User: The target is a tyrosine specific protein phosphatases domain-containing protein from a Verrucomicrobiota bacterium.

Target sequence: MRITVTDHARPLDDEVDRFILAVRALPQDTWTHFHCEAGRGRTTTFMVLYDMLRNAAHVSLEDIVRRQKLLGYNYDVLRPTEPGDWKAPYTDDRIAFVRAFYNYARGNPDGRLRLWSEWLKSGAQ

Starting minibinder: GLTVAVLFGSDDFGMLIVIVKNPSEKEMELLQKAIKSGRLSDFVEWMELVARENRNSPDARFISDEGELTSDELLEKLEEYKRRQ

Computed backbone of the complex, before any changes:
């Protein structure tokens, strides 16, 4: 049995980099399916990251998040957890991550120029 | 040509991305069955078929949290999963 904290938190930086490497290799017209076994938040987060890599240069963060909520599991990745919930620090961290990744993706279509971890090290915003 | 990608988020596999270029008719049949059922066991059957049909081929790639897997490494991981069921 494996129990991990990653099902309640944002993806790790190296998971994000591996995801970007995979997206770089995919044609624009790839047929994509996301499967969630547990944690709609984690799955919707990756759906949003994918959409950002493809479209953030031309589509707002709010529109991306809204459409992935509608197309997926009715999950808003920018919605904070109830005040006092022990998960609130993890949810706040994920929201901050999603906002930062949007800025990364706007300047880095398909992640083609640099990886997420490289962008963080460069101090670019 | 058609490229298909299935991205998994699960407690059993973590992040796993299965990419297949020009999937066979049987591969598409199993995938459609798995999508309709939503059962992880049906996705496992699909992944096993993709891995077996695409050994040592660039037409299939398997990206995990720990790195890219060969077909045989994926098959081993899937066998471990099945033994724990």
């Amino acid at each position: 049995m494996r129990i991990t904290v990653t099902d309640h938190a944002r993806p790790l930086d190296d998971e994000v980099d591996r995801f970007i490497l995979a997206v770089r290799a995919l044609p624009q017209d790839t047929w994509t399916h996301f499967h969630c076994e547990a944690g709609r938040g984690r799955t919707t987060t990756f759906m949003v990251l994918y959409d950002m890599l493809r479209n953030a240069a031309h589509v707002s963060l709010e529109d991306i998040v809204r459409r992935q909520k509608l197309l997926g599991y009715n999950y808003d990745v920018l919605r904070p957890t109830e005040p006092g919930d022990w998960k609130a620090p993890y949810t706040d961290d994920r929201i901050a991550f999603v906002r930062a990744f949007y800025n990364y993706a706007r300047g880095n279509p398909d992640g083609r120029l640099r990886l997420w971890s490289e962008w963080l090290k460069s101090g670019a915003q | 040509g058609l490229t298909v990608a299935v991205l998994f988020g699960s407690d059993d596999f973590g992040m796993l991305i299965v990419i297949v270029k020009n999937p066979s008719e049987k591969e598409m049949e199993l995938l459609q069955k798995a999508i309709k059922s939503g059962r992880l066991s049906d996705f496992v059957e699909w992944m096993e078929l993709v891995a077996r049909e695409n050994r040592n081929s660039p037409d299939a790639r398997f990206i995990s949290d720990e790195g890219e897997l060969t077909s045989d490494e994926l098959l081993e991981k899937l066998e471990e999963y099945k033994r724990r069921q």

Reply: All structures and effects described here are computed predictions of the binding interface, not measurements.

User: The first step is L to F at position 2, where the binder's leucine grazes target W31. What happens?

Reply: Predicted binding is unchanged. The phenylalanine rests against W31, but this loop contact seems to add little. The starting design remains the incumbent, the best so far, on which the next step builds.

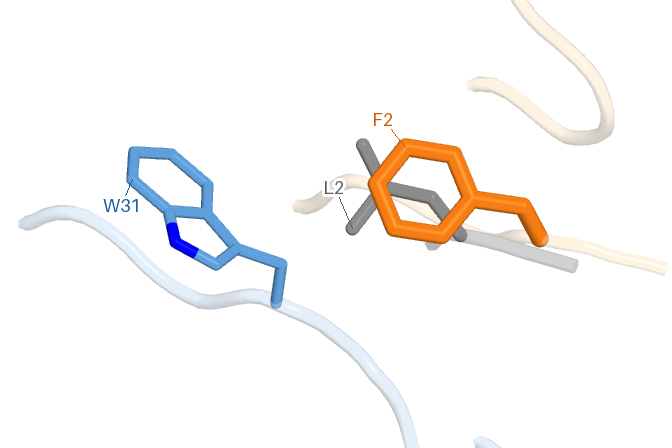
L to F at position 2 beside target W31, with the old side chain gray, the new one orange and target residues blue. Here and below, any dashes link polar atoms that lie close in one sampled model; the discussion ignores those that don't recur across predictions.

User: What about V to M at position 4? This valine, in the binder's first strand, lies against target W31.

Reply: The calculation has no real preference. Methionine meets the same tryptophan and its extra length finds no new partner, so valine stays.

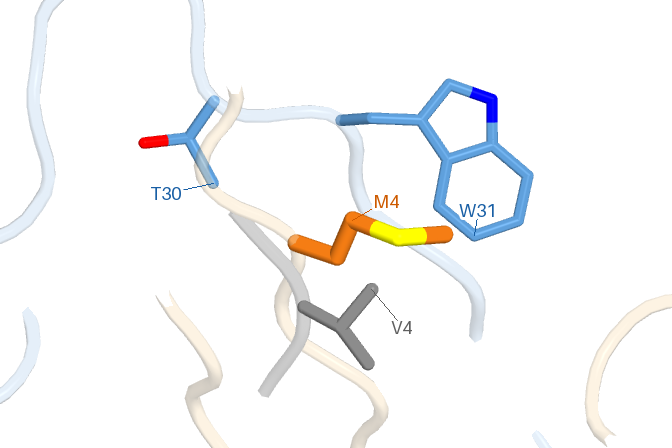
V to M at position 4, with target T30 and W31.

User: On the same strand, F8 contacts target H35. How does F to I at position 8 fare?

Reply: Predicted affinity is much higher, and this becomes the incumbent. Isoleucine still contacts H35, while binder L7 loses target F19, so the contacts alone don't explain the gain. A beta-branched residue may suit the strand and fit the histidine better.

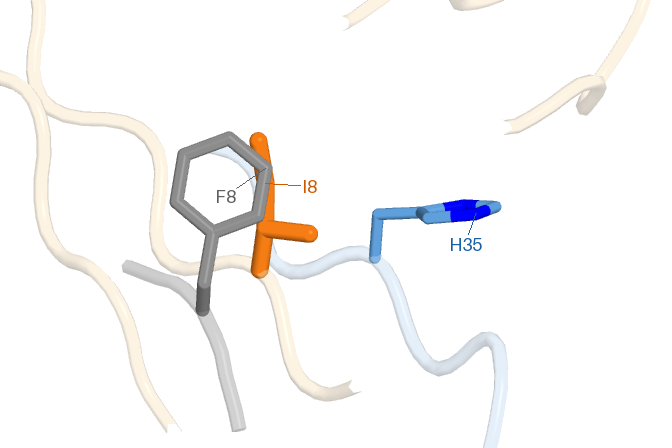
F to I at position 8, with target H35.

User: Next come T to I at position 3 and I to Q at position 35. T3 touches target P27 and T30; I35, in the first helix, touches target W31 and H33.

Reply: The pair is expected to hurt badly and is dropped. Both positions keep their partners, and binder L31 gains contact with W31. Polar glutamine may cover the two rings poorly, though neither substitution is tested alone.

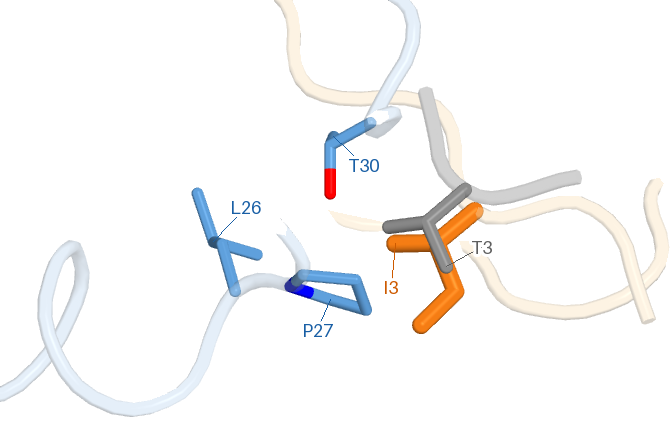
T to I at position 3, with target L26, P27 and T30.

User: And M to D at position 15 with G to W at position 67? M15, in the second strand, leans on target F46, while loop residue G67 skims target R18.

Reply: Predicted binding is reduced, so neither is kept. The aspartate retains F46, forms salt bridges with target R40 and R42, and hydrogen-bonds to target T43. The tryptophan hardly reaches R18. Burying a charge may cost more than those bonds repay, or the loop may need glycine's flexibility.

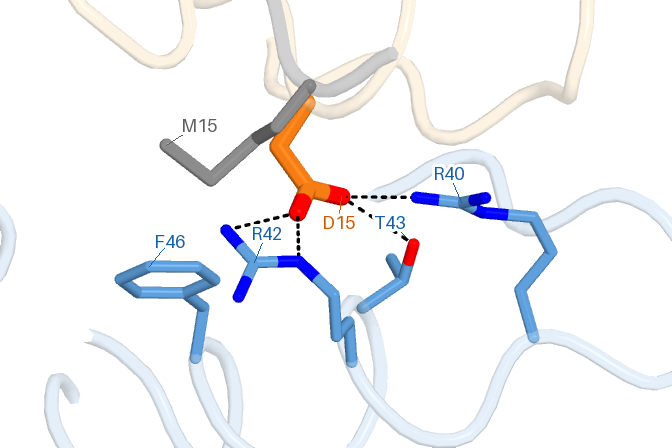
M to D at position 15, with target R40, R42, T43 and F46.

User: In the first strand, V6 contacts target H33 and S10 contacts target E37. What of V to S at position 6 plus S to V at position 10?

Reply: They are strongly disfavored by the calculation, and the incumbent stands. S6 hydrogen-bonds to H33 in place of the nonpolar contact, and V10 has no stable partner. Either loss could be responsible.

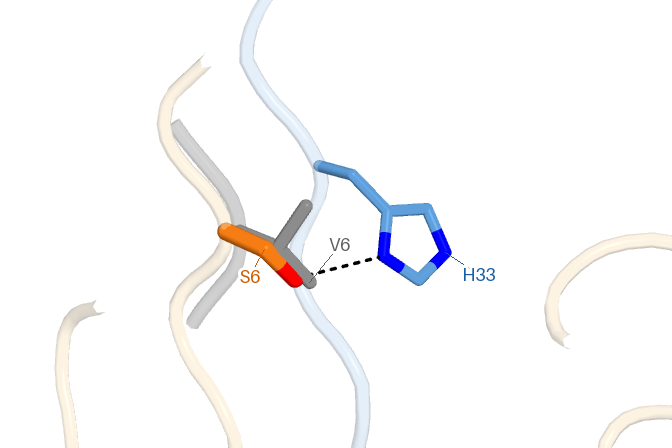
V to S at position 6, with target H33.

User: Consider L to Y at position 7 and I to Y at position 63. L7 sits against target F34 and F46, and I63, in the third strand, against target R18.

Reply: Predicted affinity is about the same, so both are set aside. Y7 keeps its partners and adds target T43, while Y63 trades R18 for target A22. The larger rings appear to be accommodated without net benefit.

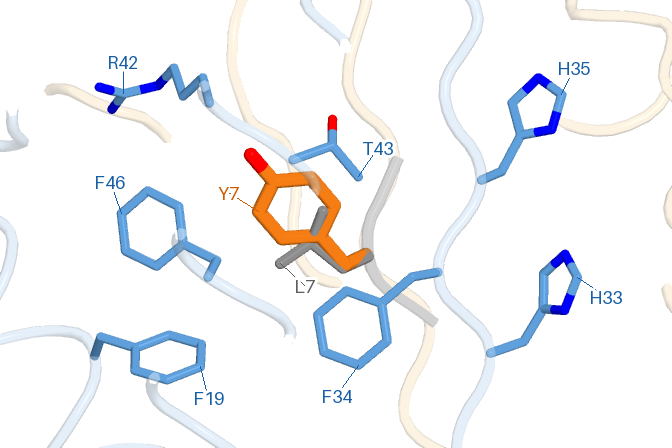
L to Y at position 7, with target residues including F34, T43 and F46.

User: What follows from I to P at position 8 and F to Q at position 43? I8 touches target H35, and F43, in the second helix, touches target H33 and H35.

Reply: This is expected to reduce affinity sharply and is rejected. The binder can no longer be placed reliably on the target. Proline probably distorts the strand that pairs with the target's backbone, and glutamine removes an aromatic cover from the histidines; their shares can't be separated.

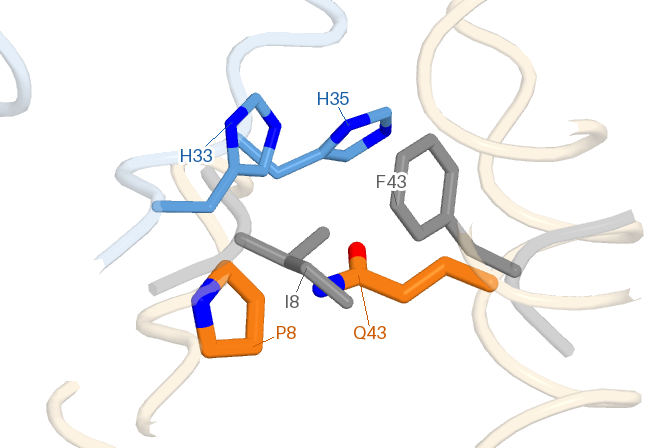
F to Q at position 43 and I to P at position 8, with target H33 and H35.

User: Loop residue D11 just brushes target A38. What does D to V at position 11 do?

Reply: It is expected to make little difference. Valine reaches target I3, apparently too peripheral a contact to matter, and aspartate stays.

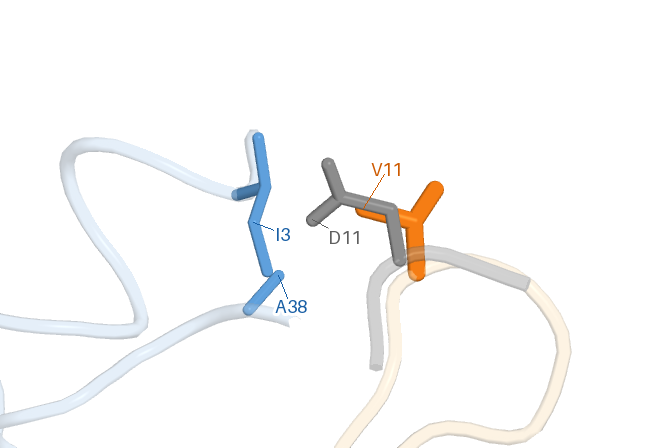
D to V at position 11, with target I3 and A38.

User: How about R to Q at position 61 and S to E at position 64, in the third strand? R61 lightly touches target A22 and A25, as S64 does target R18.

Reply: Predicted affinity is lower, and the pair is discarded. Neither new residue holds a contact with the target, so the glutamate gains no salt bridge to R18. Such faint lost contacts don't readily explain the decline.

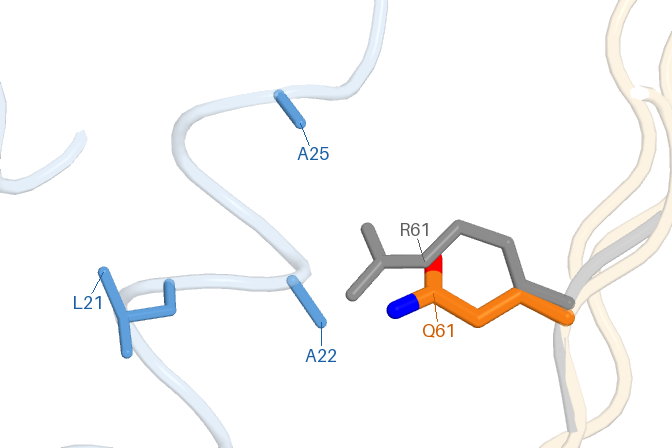
R to Q at position 61, with target L21, A22 and A25.

User: Now take D to G at position 11 and D to Q at position 65. D11 grazes target A38; loop residue D65 sits near target E15, salt-bridges target R42 and has a backbone hydrogen bond with target R18.

Reply: Predicted binding holds level, leaving the incumbent in place. G11 has no lasting contact, and Q65 keeps only the R18 bond. Relief from repulsion by E15 may offset the lost salt bridge.

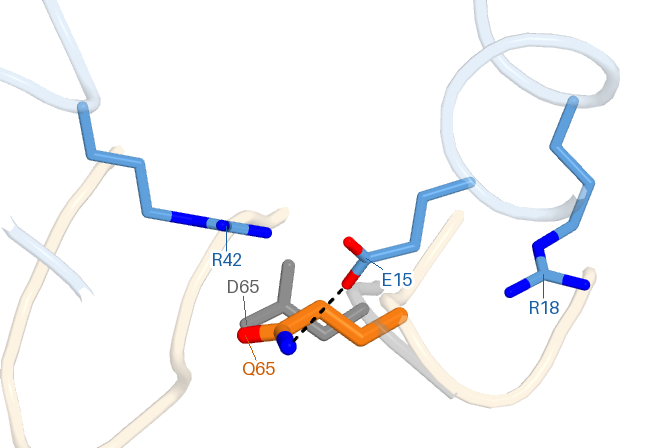
D to Q at position 65, with target E15, R18 and R42.

User: What if I to Q at position 35 comes with R to Y at position 61? I35 covers target W31 and H33, while R61 skims target A22 and A25.

Reply: Predicted affinity is far lower, so neither carries forward. Q35 still meets both rings and even hydrogen-bonds to H33, while Y61 finds no steady partner. Two large losses now share Q35, suggesting that this site needs a nonpolar side chain.

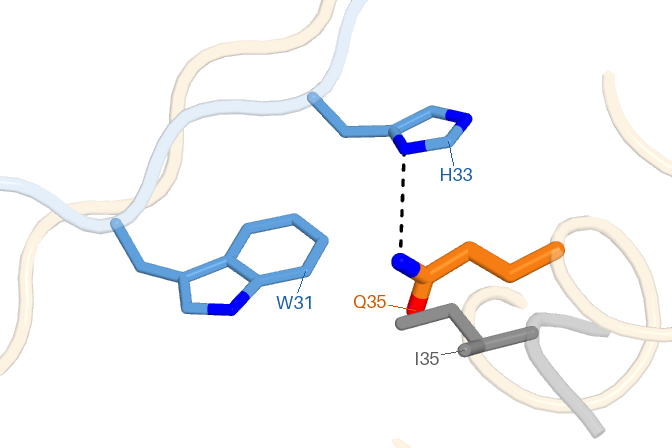
I to Q at position 35, with target W31 and H33.

User: And E to Y at position 66, a loop residue in marginal contact with target R18?

Reply: The calculation is indifferent, and glutamate stays. Tyrosine also only grazes R18, so this side chain probably contributes little.

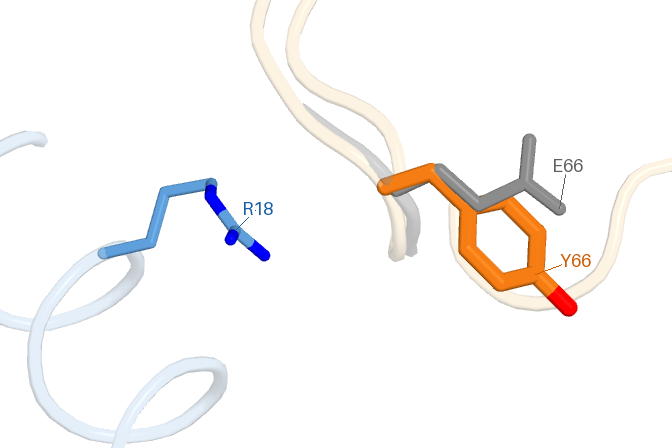
E to Y at position 66, with target R18.

User: The next step pairs A to T at position 5 with G to S at position 67. A5 makes backbone hydrogen bonds with target W31 and H33, and G67 brushes target R18.

Reply: The combination is expected to hurt and isn't kept. T5 retains those bonds and adds target L26, T30 and T32, while S67 has no stable contact. However, the binder shifts, and its T3, M15 and I17 lose target P27, F46 and F19, respectively. Threonine's branch may crowd the interface, though the loop substitution could also contribute.

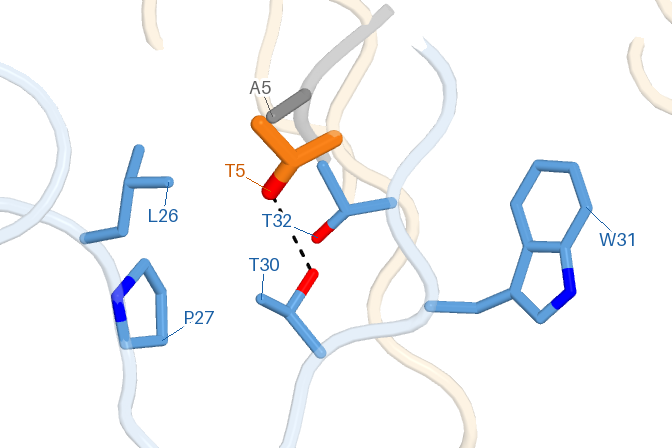
A to T at position 5, with target residues including L26, T30 and T32.

User: What about G to M at position 9 with F to Y at position 43? G9 bonds to the backbone of target H35, E37 and A38, and F43 lies against target H33 and H35.

Reply: Predicted binding is greatly improved, and both join the incumbent. M9 preserves the backbone bonds and lays its side chain against target R42 and T43. Binder Y43 keeps both histidines and adds a hydrogen bond to H33. Filling vacant space and adding a bond without sacrificing the ring may both help, but neither is isolated.

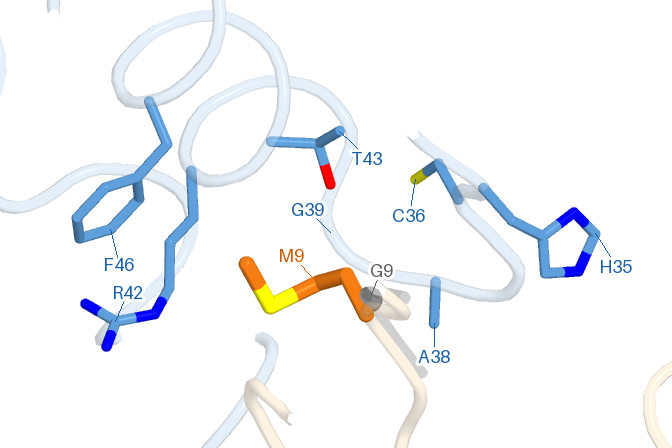
G to M at position 9, with target residues including H35, R42 and T43.

User: How do A to M at position 5 and G to E at position 38 fare? A5 pairs with the backbone of target W31 and H33, while loop residue G38 hardly touches target H35 and E37.

Reply: Together they are expected to enhance affinity, and both carry forward. M5 keeps the pairing and reaches target L26, T32, F34 and Y50, while E38 remains marginal. That points to methionine without proving it. Unbranched and flexible, it may enter this largely hydrophobic patch more easily than threonine.

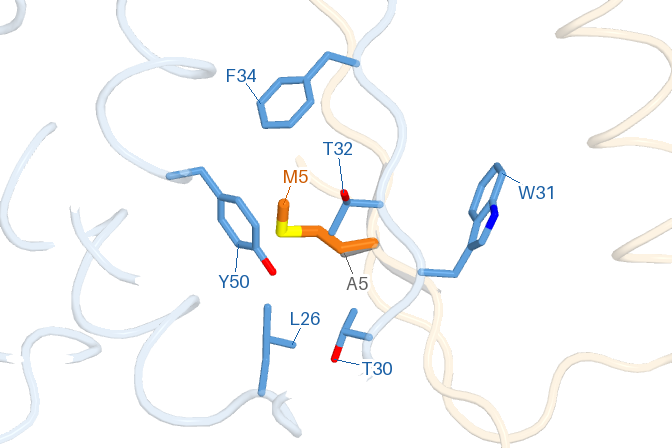
A to M at position 5, with target residues including L26, T32, F34 and Y50.

User: What does T to H at position 3 do? The threonine contacts target P27 and T30 and pairs with the backbone of target W31.

Reply: Predicted affinity hardly moves, so threonine stays. Histidine keeps all of that and adds target L26, suggesting some tolerance at this end of the strand.

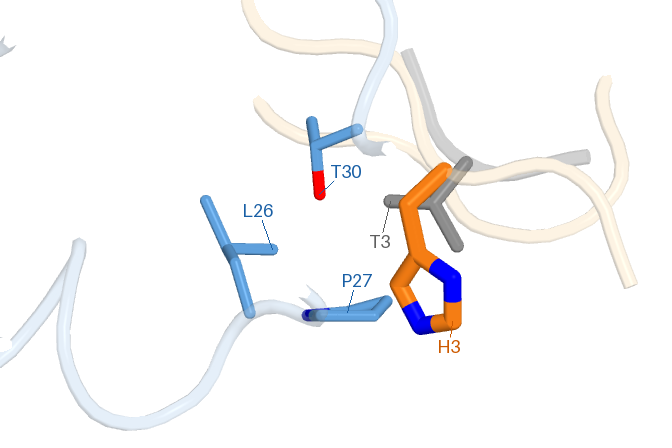
T to H at position 3, with target L26, P27 and T30.

User: And S to L at position 10 with I to L at position 19? S10 rests on target E37, and I19, in the second strand, on target L26.

Reply: The pair is disfavored by the calculation and dropped. L19 keeps its partner, but L10 scarcely reaches E37. Binder M9 also loses its backbone bond to target A38, and D11 loses target I3. Both larger, nonpolar replacements for S10 occur in losing pairs, so a small polar residue may fit best there.

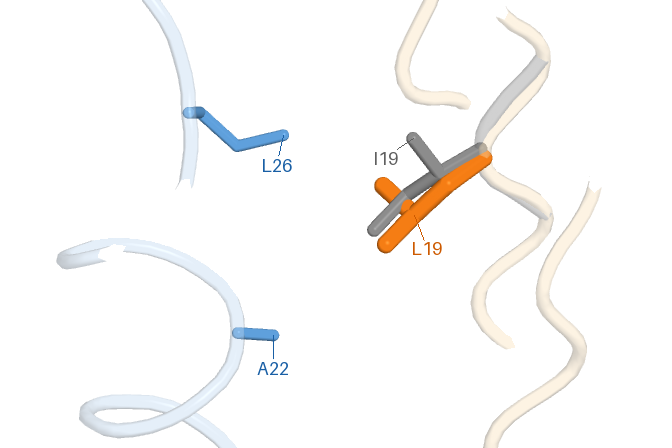
I to L at position 19, with target A22 and L26.

User: What of S to T at position 64 with D to Q at position 65? S64 grazes target R18, while D65 bonds to target R18 and R42 near the like charge of target E15.

Reply: Predicted binding is essentially unchanged, and the incumbent stands. T64 still only brushes R18. Q65 keeps the R18 bond, touches E15 and hydrogen-bonds to R42, plausibly trading weaker attraction for less repulsion.

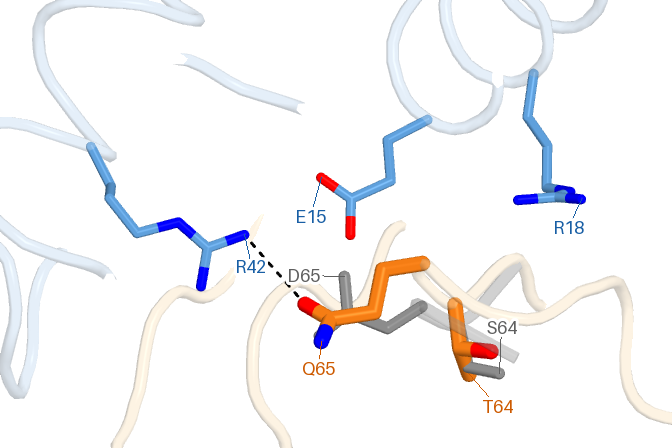
D to Q at position 65 and S to T at position 64, with target E15, R18 and R42.

User: Which design is best overall?

Reply: The incumbent carrying M5, I8, M9, E38 and Y43, whose predicted affinity is far higher than the starting design's.

Its sequence: GLTVMVLIMSDDFGMLIVIVKNPSEKEMELLQKAIKSERLSDYVEWMELVARENRNSPDARFISDEGELTSDELLEKLEEYKRRQ

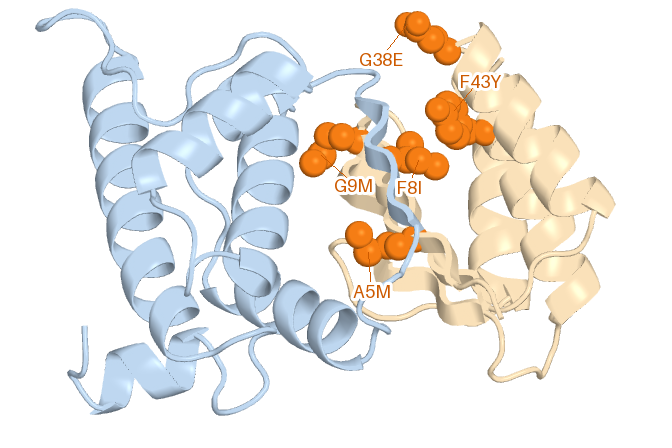
The whole final complex, with the target pale blue, the binder pale orange and side chains that differ from the start as orange spheres.

User: What does this target want from a binder?

Reply: The predictions favor a strand whose positions 3, 5, 7 and 9 pair with the target's backbone from W31 to A38. Along it, they favor isoleucine at 8, the only gain isolated to one substitution, and long, flexible nonpolar side chains at 5 and 9. Target W31, H33 and H35 appear best covered by nonpolar binder residues at 4, 6, 8 and 35 and an aromatic ring at 43, where tyrosine also offers a hydrogen bond. Binder M15, I17 and I19 extend the hydrophobic surface over target F46, F19 and L26.

On the evidence of paired substitutions, the predictions disfavor proline in the pairing strand, threonine at 5, polar replacements at 6, 15 and 35, and larger nonpolar residues at 10. New hydrogen bonds and salt bridges seem a poor exchange for hydrophobic contact, and the substitutions at loop positions 2, 11, 65 and 66 offer little predicted gain.